The target is the antitoxin VbhA domain-containing protein from Emdodecavirus, possibly a single domain of it.

Target sequence: MLYERFARDLSEELFNSVYDDLMALAESQQKSIHAANGKMYAGECQEKLNAFCHGKLSLGDALDFIKIQKAYGK

Starting nanobody, numbered sequentially along the chain: EVQLVESGGGLVQAGGSLRLSCAASGSISYILAMGWYRQAPGKQRVVVASIMPLGDTDYSNSVKGRFTISRDNAKNTVYLQMNSLKPEDTAVYYCWLRKGRNRDYWGQGTQVTVSS

This is the structural model for those sequences.
Amino acid sequence: MLYERFARDLSEELFNSVYDDLMALAESQQKSIHAANGKMYAGECQEKLNAFCHGKLSLGDALDFIKIQKAYGK
Amino acid sequence: EVQLVESGGGLVQAGGSLRLSCAASGSISYILAMGWYRQAPGKQRVVVASIMPLGDTDYSNSVKGRFTISRDNAKNTVYLQMNSLKPEDTAVYYCWLRKGRNRDYWGQGTQVTVSS
């Protein structure tokens, strides 16, 4: 019981952390696209955020994407 | 434990407009998506429109160009502006949201009736 509650809390914290990272990446990309083009359109980061929110992007794939994005500094 | 309170339904003549509202309260952190579904008599509940955290929208083909979804993240409220209403839009409309990993919440539904 205590172990299961602790494991669940960590899993939710990881999910929320991934959401926060995807949101920050998407917001930063949106600003860059707007500044460069004067238009608003969805970049890849926003598309990944939307897919994650729909349950269409796994937690593992989201983590991989974040790692790649942070490595390249977008 | 999110509570969803819908409002704005009613009876309207064909060609008319209605604006639905749905306010979320309770444990409202990490609301990922919000939207509207509807269920016509004898039919399955189907998506009408959804809106993502950064404002991306999606609409069923039957309502594109006539309905507009919007959200006010500060108020945790989603709206559905329904214009050029048709009798086939008659249904119970349900507010929906997704919180966190796998938590979907539904309103109790509001009746929209479009008469000719």

All structures and binding outcomes here are computed predictions, and none comes from an experiment.

## Variant 1

Threonine in place of Leu54, phenylalanine in place of Asp56 and leucine in place of Arg101 are predicted to weaken binding. The starting design's CDR2 rests Leu54 against the target's Met23, Ala26 and Leu49, while Asp56 hydrogen-bonds to target Gln46 and Asn50. Losing both may be costly, but the variant has no reliable pose.

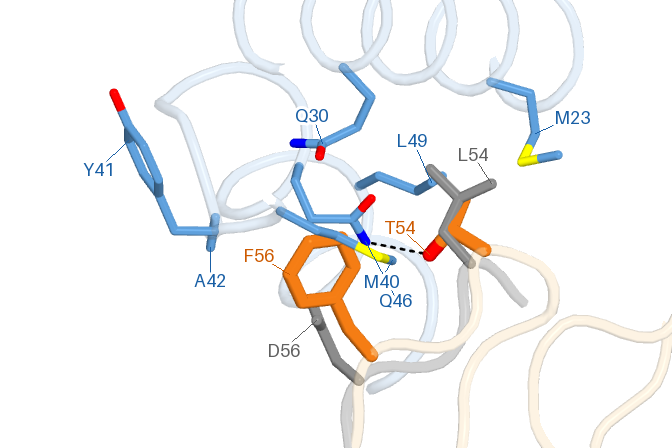
Thr54 and Phe56 near target Met23, Gln46 and Leu49, with old side chains gray, new ones orange and target residues blue. Only one of the repeated predictions is pictured each time, with dashes for its possible hydrogen bonds; the discussion ignores those that don't recur across predictions.

## Variant 2

With serine in place of Gly100 and leucine in place of Arg101, the design is superior by the score. In CDR3, glycine only grazes the target's Phe15, whereas serine lies against it and hydrogen-bonds to target Asn16. Leu101 gives up arginine's bond to target Ser11 but covers Glu12 and Phe15, plausibly suiting that aromatic ring. Both mutations enter the baseline.

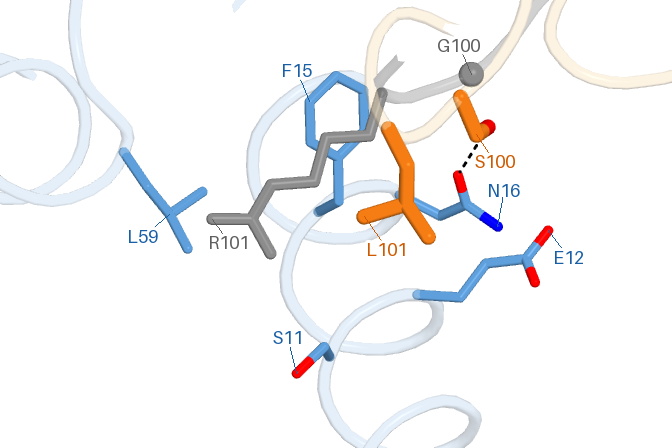
Ser100 and Leu101 with target Ser11, Glu12, Phe15 and Asn16.

## Variant 3

Arginine in place of Leu54 and leucine in place of Asp56 are predicted to weaken binding greatly. The pair removes a nonpolar contact with the target's Met23 and Leu49, along with hydrogen bonds to its Gln46 and Asn50. No dependable pose shows what replaces them.

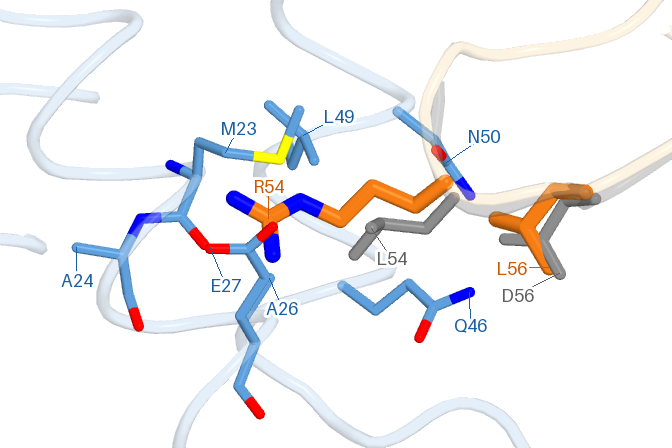
Arg54 and Leu56 overlaid on the earlier pose, near target Met23, Glu27, Gln46 and Asn50.

## Variant 4

Glutamate in place of Tyr30 and leucine in place of Pro53 give a far inferior score. Tyr30, in CDR1, hydrogen-bonds to the target's Asp20, which glutamate could repel. Pro53 sits against target Tyr19, Met23 and Cys53 and may stiffen CDR2. The variant's placement is uncertain, so both explanations are tentative.

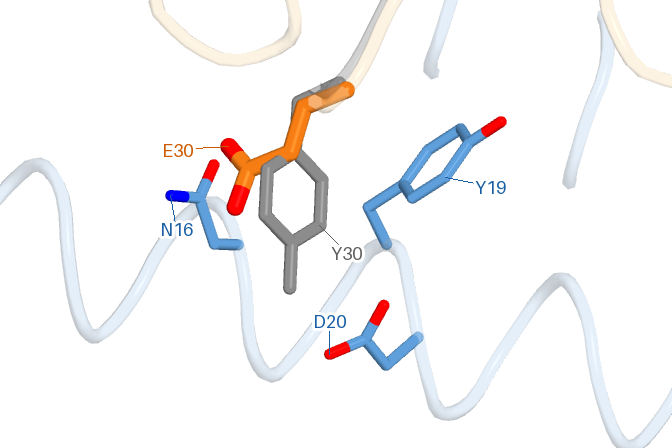
Glu30 overlaid on the earlier pose, beside target Asn16, Tyr19 and Asp20.

## Variant 5

This variant has isoleucine in place of Leu32, asparagine in place of Ser50 and glycine in place of Leu101, and is far inferior by the score. Both leucines touch the target's Phe15, while Ser50 only brushes its His54. Reduced cover of Phe15 may matter, though no trustworthy pose emerges.

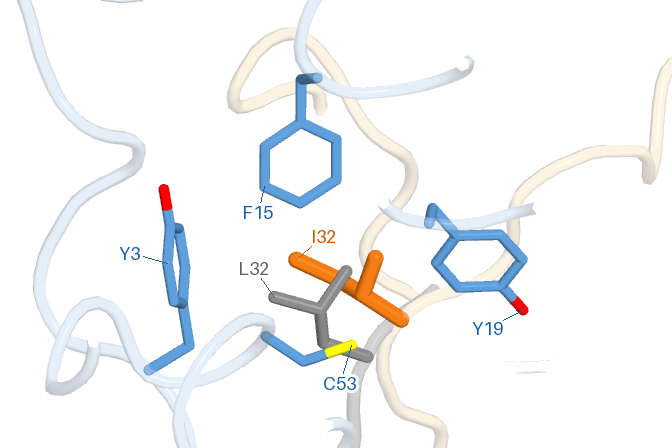
Ile32 with target Phe15, Tyr19 and Cys53.

## Variant 6

Lysine in place of Ser29 and phenylalanine in place of Met52 are predicted to weaken binding. Neither residue at position 29 keeps a lasting target contact. The flexible Met52 reaches the target's Asn50, Cys53 and His54, but the rigid ring retains only His54, suggesting a poorer fit in this pose.

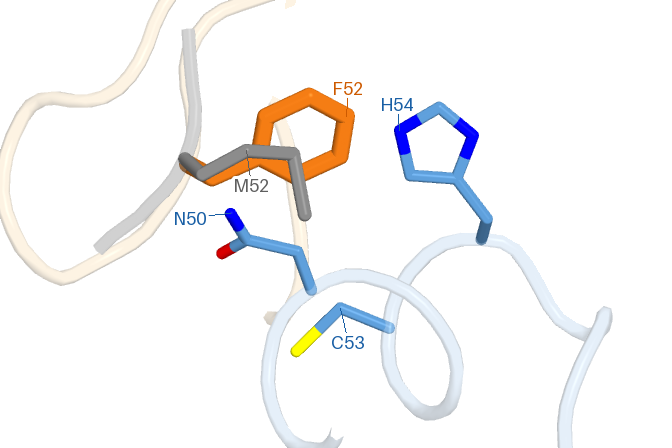
Phe52 with target Asn50, Cys53 and His54.

## Variant 7

With serine in place of Asp56 and glycine in place of Ser100, the score is inferior. Ser56 preserves the hydrogen bonds to the target's Gln46 and Asn50, while Gly100 loses the one to its Asn16 and most contact with Phe15. The binder's Arg98 also releases the backbone of target His54. A looser CDR3 is a plausible cause.

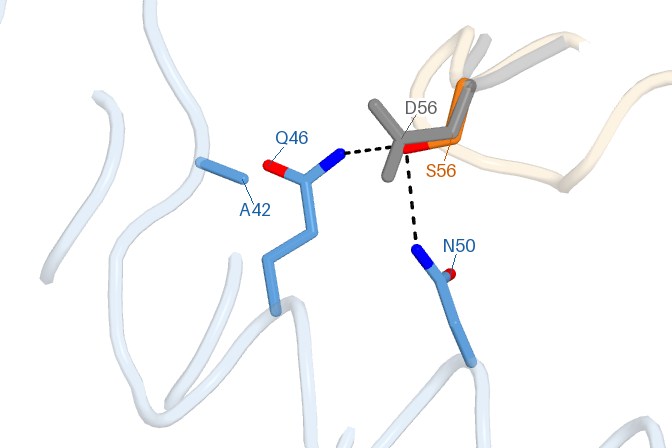
Ser56 with target Ala42, Gln46 and Asn50.

## Variant 8

Arginine in place of Leu54 and aspartate in place of Asn102 yield an inferior score. Arg54 keeps leucine's neighbors and hydrogen-bonds to the target's Gln46, but the binder's Asp56 loses its own bond there. Asp102 settles against target Phe15, perhaps a poor setting for a charge. The contacts do not clearly explain the decline.

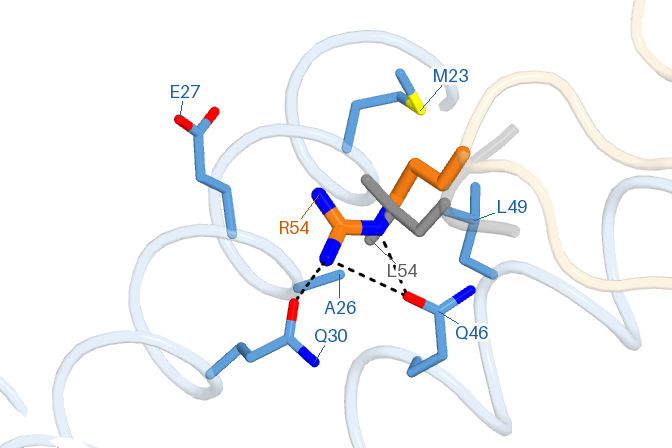
Arg54 with target Met23, Glu27, Gln46 and Leu49.

## Variant 9

Phenylalanine in place of Arg98 and aspartate in place of Asn102 are predicted to weaken binding sharply, and leave the pose unresolved. Asn102 has only glancing contacts, but Arg98 hydrogen-bonds to the backbone of the target's His54. A phenyl ring cannot supply that bond, which may explain the drop.

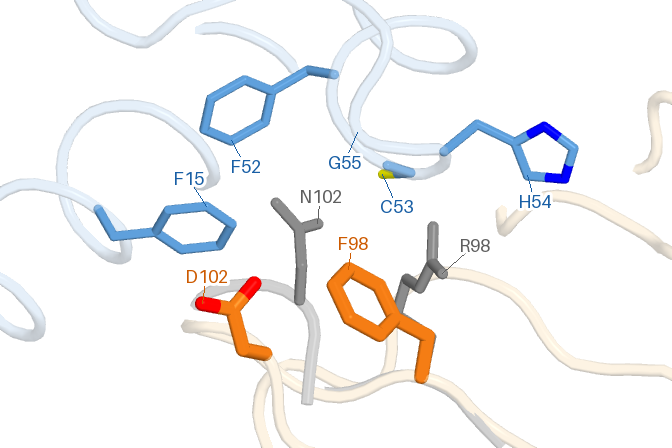
Phe98 and Asp102 near target Phe15, Cys53 and His54.

## Variant 10

Phenylalanine in place of Met52, arginine in place of Leu54 and leucine in place of Asp56 are predicted to strengthen binding. The pose shifts. Phe52 now lies against the target's Met23, Leu49, Asn50 and Cys53, and Leu56 trades hydrogen bonds for contact with its Met23, Ala26 and Gln30. Arg54 leaves that largely nonpolar patch to form a salt bridge with target Glu27. The binder's Tyr30 disengages, while its framework Tyr37 gains a hydrogen bond to target His54.

Only Phe52 separates this design from variant 3, yet it is also present in the inferior variant 6, so the mutations appear to depend on one another. All three join the baseline.

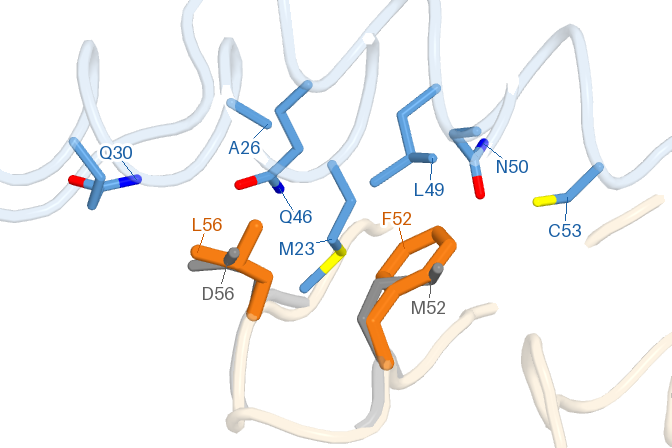
Phe52 and Leu56 near target Met23, Ala26, Leu49 and Cys53, with the old binder overlaid on the new pose.

## Variant 11

With tyrosine in place of Asp58 and leucine in place of Ser100, the design is far inferior by the score. Tyr58 still touches the target's Asn50 but loses the hydrogen bond to its Gln46. Leu100 meets target Asn16, while other binder contacts with Phe15 and Cys53 disappear. The bulkier side chains may unseat the interface.

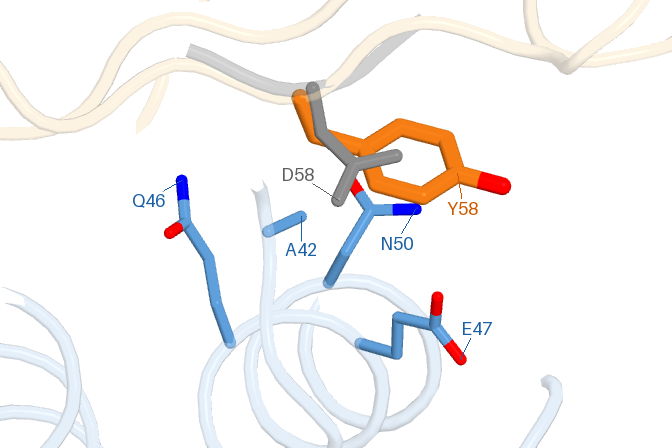
Tyr58 with target Gln46, Glu47 and Asn50.

## Variant 12

Lysine in place of Ser29 and histidine in place of Tyr30 leave predicted binding essentially unchanged. Neither CDR1 position holds a persistent target contact before or after, which probably explains the tolerance. The baseline stays as it is.

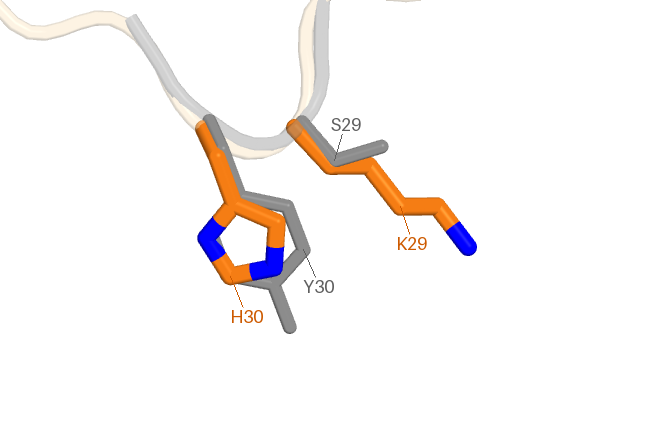
Lys29 and His30, with no target residue near enough to draw.

## Variant 13

Asparagine in place of Ser50 and glutamine in place of Asn102 are predicted to weaken binding substantially. The new asparagine retains serine's hydrogen bonds to the target's Asn50 and His54, but Gln102 loses the bond to its Glu12. The binder's Asp58 also parts from target Gln46, and Leu56 from Met23. Longer side chains may disturb the fit, despite a new salt bridge from binder Arg103 to target Glu12.

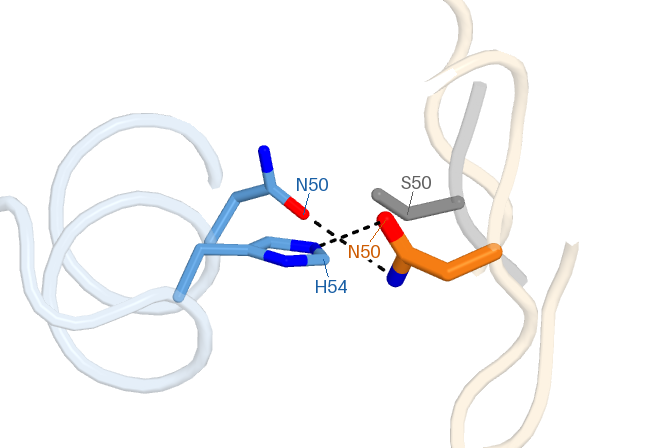
The binder's Asn50 with target Asn50 and His54.

## Variant 14

Proline in place of Leu32, methionine in place of Phe52 and lysine in place of Arg98 produce a far inferior score. Proline lacks the backbone NH that may support position 32's bond to the target's Tyr19. The other mutations remove a ring and a guanidinium group that both touch target Cys53. With no reliable pose, their separate effects are unknown.

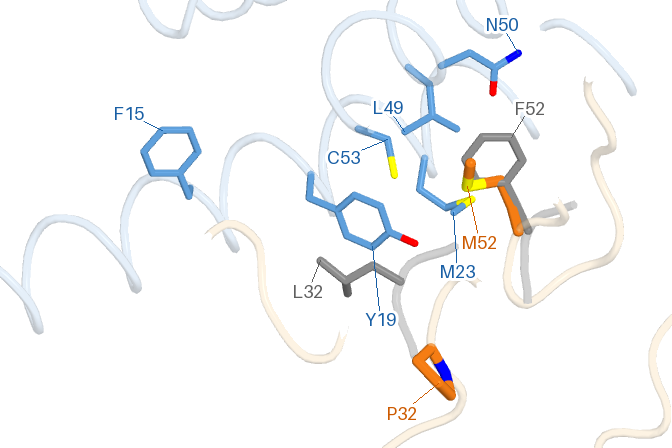
Pro32 and Met52 near target Tyr19, Met23, Leu49 and Cys53.

## Variant 15

With alanine in place of Ser50 and lysine in place of Arg54, binding is predicted to weaken. Lysine keeps the salt bridge to the target's Glu27 and adds contact with its Met23. Alanine cannot make serine's hydrogen bonds to target Asn50 and His54, so the missing hydroxyl is the likelier cause.

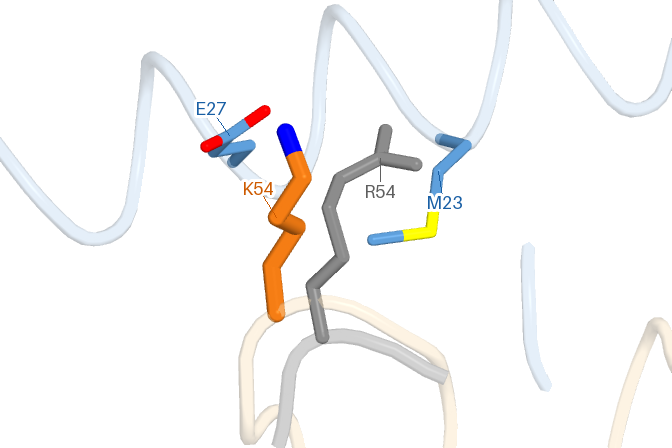
Lys54 with target Met23 and Glu27.

## Variant 16

Threonine in place of Leu32 and serine in place of Asp58 make the score far inferior. Leu32 lies against the target's Phe15 and Tyr19, and Asp58 hydrogen-bonds to its Gln46. The shorter replacements may fail to reach these partners, but the model cannot place the variant with confidence.

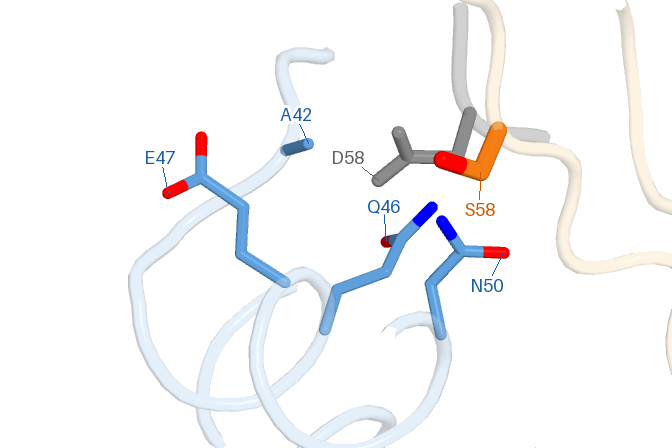
Ser58 with target Gln46, Glu47 and Asn50.

## Variant 17

Histidine in place of Tyr30 and arginine in place of Leu32 are superior by the score. Arg32 gives up leucine's contact with the target's Phe15, keeps the side-chain contact and backbone hydrogen bond with Tyr19, and adds a bond to Asn16. His30 stays off the target and is part of the neutral variant 12, so arginine's long stem and polar tip probably account for the gain. The baseline takes both mutations.

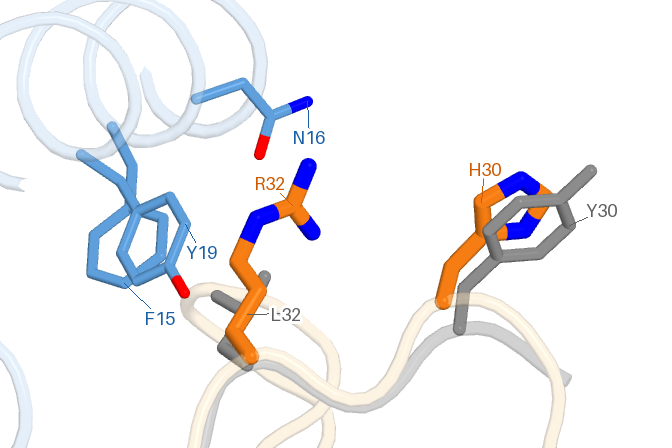
Arg32 and His30 with target Phe15, Asn16 and Tyr19.

## Variant 18

Tryptophan in place of Phe52 and glycine in place of Arg54 are predicted to weaken binding greatly. Glycine removes the salt bridge to the target's Glu27, and the larger ring may crowd its Met23, Leu49 and Cys53. No convincing pose is available to check this.

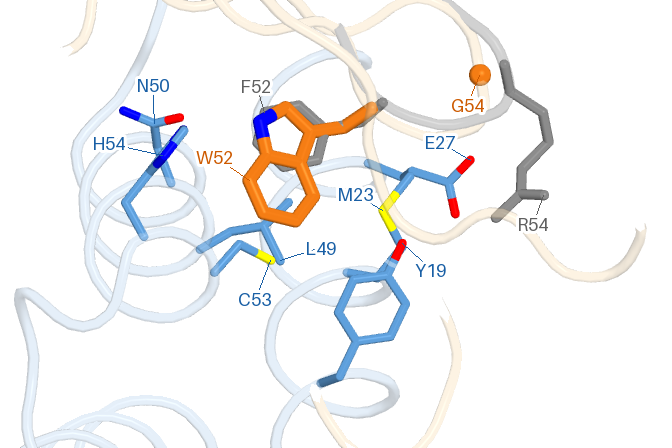
Trp52 and Gly54 overlaid on the earlier pose, near target Met23, Glu27, Leu49 and Cys53.

## What the predictions favor

Variant 17 is the best design overall, far superior to the start by the score and with a confidently modelled interface. It carries His30, Arg32, Phe52, Arg54, Leu56, Ser100 and Leu101.

Final sequence: EVQLVESGGGLVQAGGSLRLSCAASGSISHIRAMGWYRQAPGKQRVVVASIFPRGLTDYSNSVKGRFTISRDNAKNTVYLQMNSLKPEDTAVYYCWLRKSLNRDYWGQGTQVTVSS

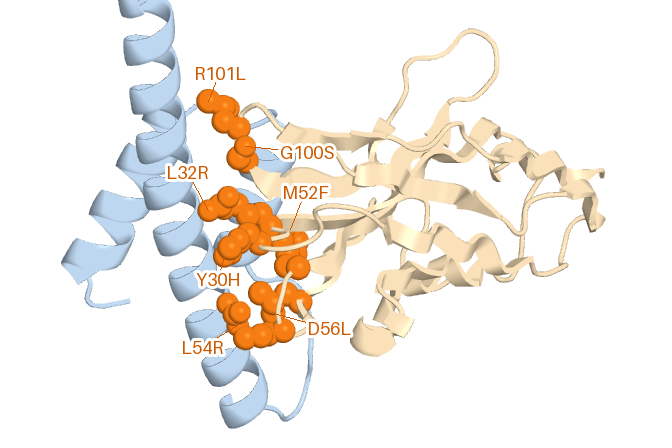
The final complex, with the target pale blue, the binder pale orange and side chains that differ from the start as orange spheres.

The predictions favor a CDR2 that covers the target's nonpolar patch around Met23, Ala26, Leu49 and Cys53 with Phe52, Pro53 and Leu56, with a positive charge at position 54 facing target Glu27. Phe52, Arg54 and Leu56 are best introduced together. Beside them, short polar side chains suit the site: Ser50 bonds to target Asn50 and His54, and Asp58 to target Gln46. The binder's Tyr37, Val47 and Trp96 also surround that histidine.

In CDR1, a long hydrogen-bond donor at position 32 reaches target Asn16 across Tyr19, while positions 29 and 30 appear tolerant in the final pose. In CDR3, Arg98 bonds to the backbone of target Cys53, Leu101 covers target Phe15, and the small polar Ser100 and Asn102 bond to target Glu12.

The predictions argue against replacing Ser50, Asp58 or Arg98, putting proline or a β-branched residue at position 32, or pairing tryptophan at 52 with glycine at 54. Each of these is tested only alongside other mutations, so the individual penalties remain uncertain.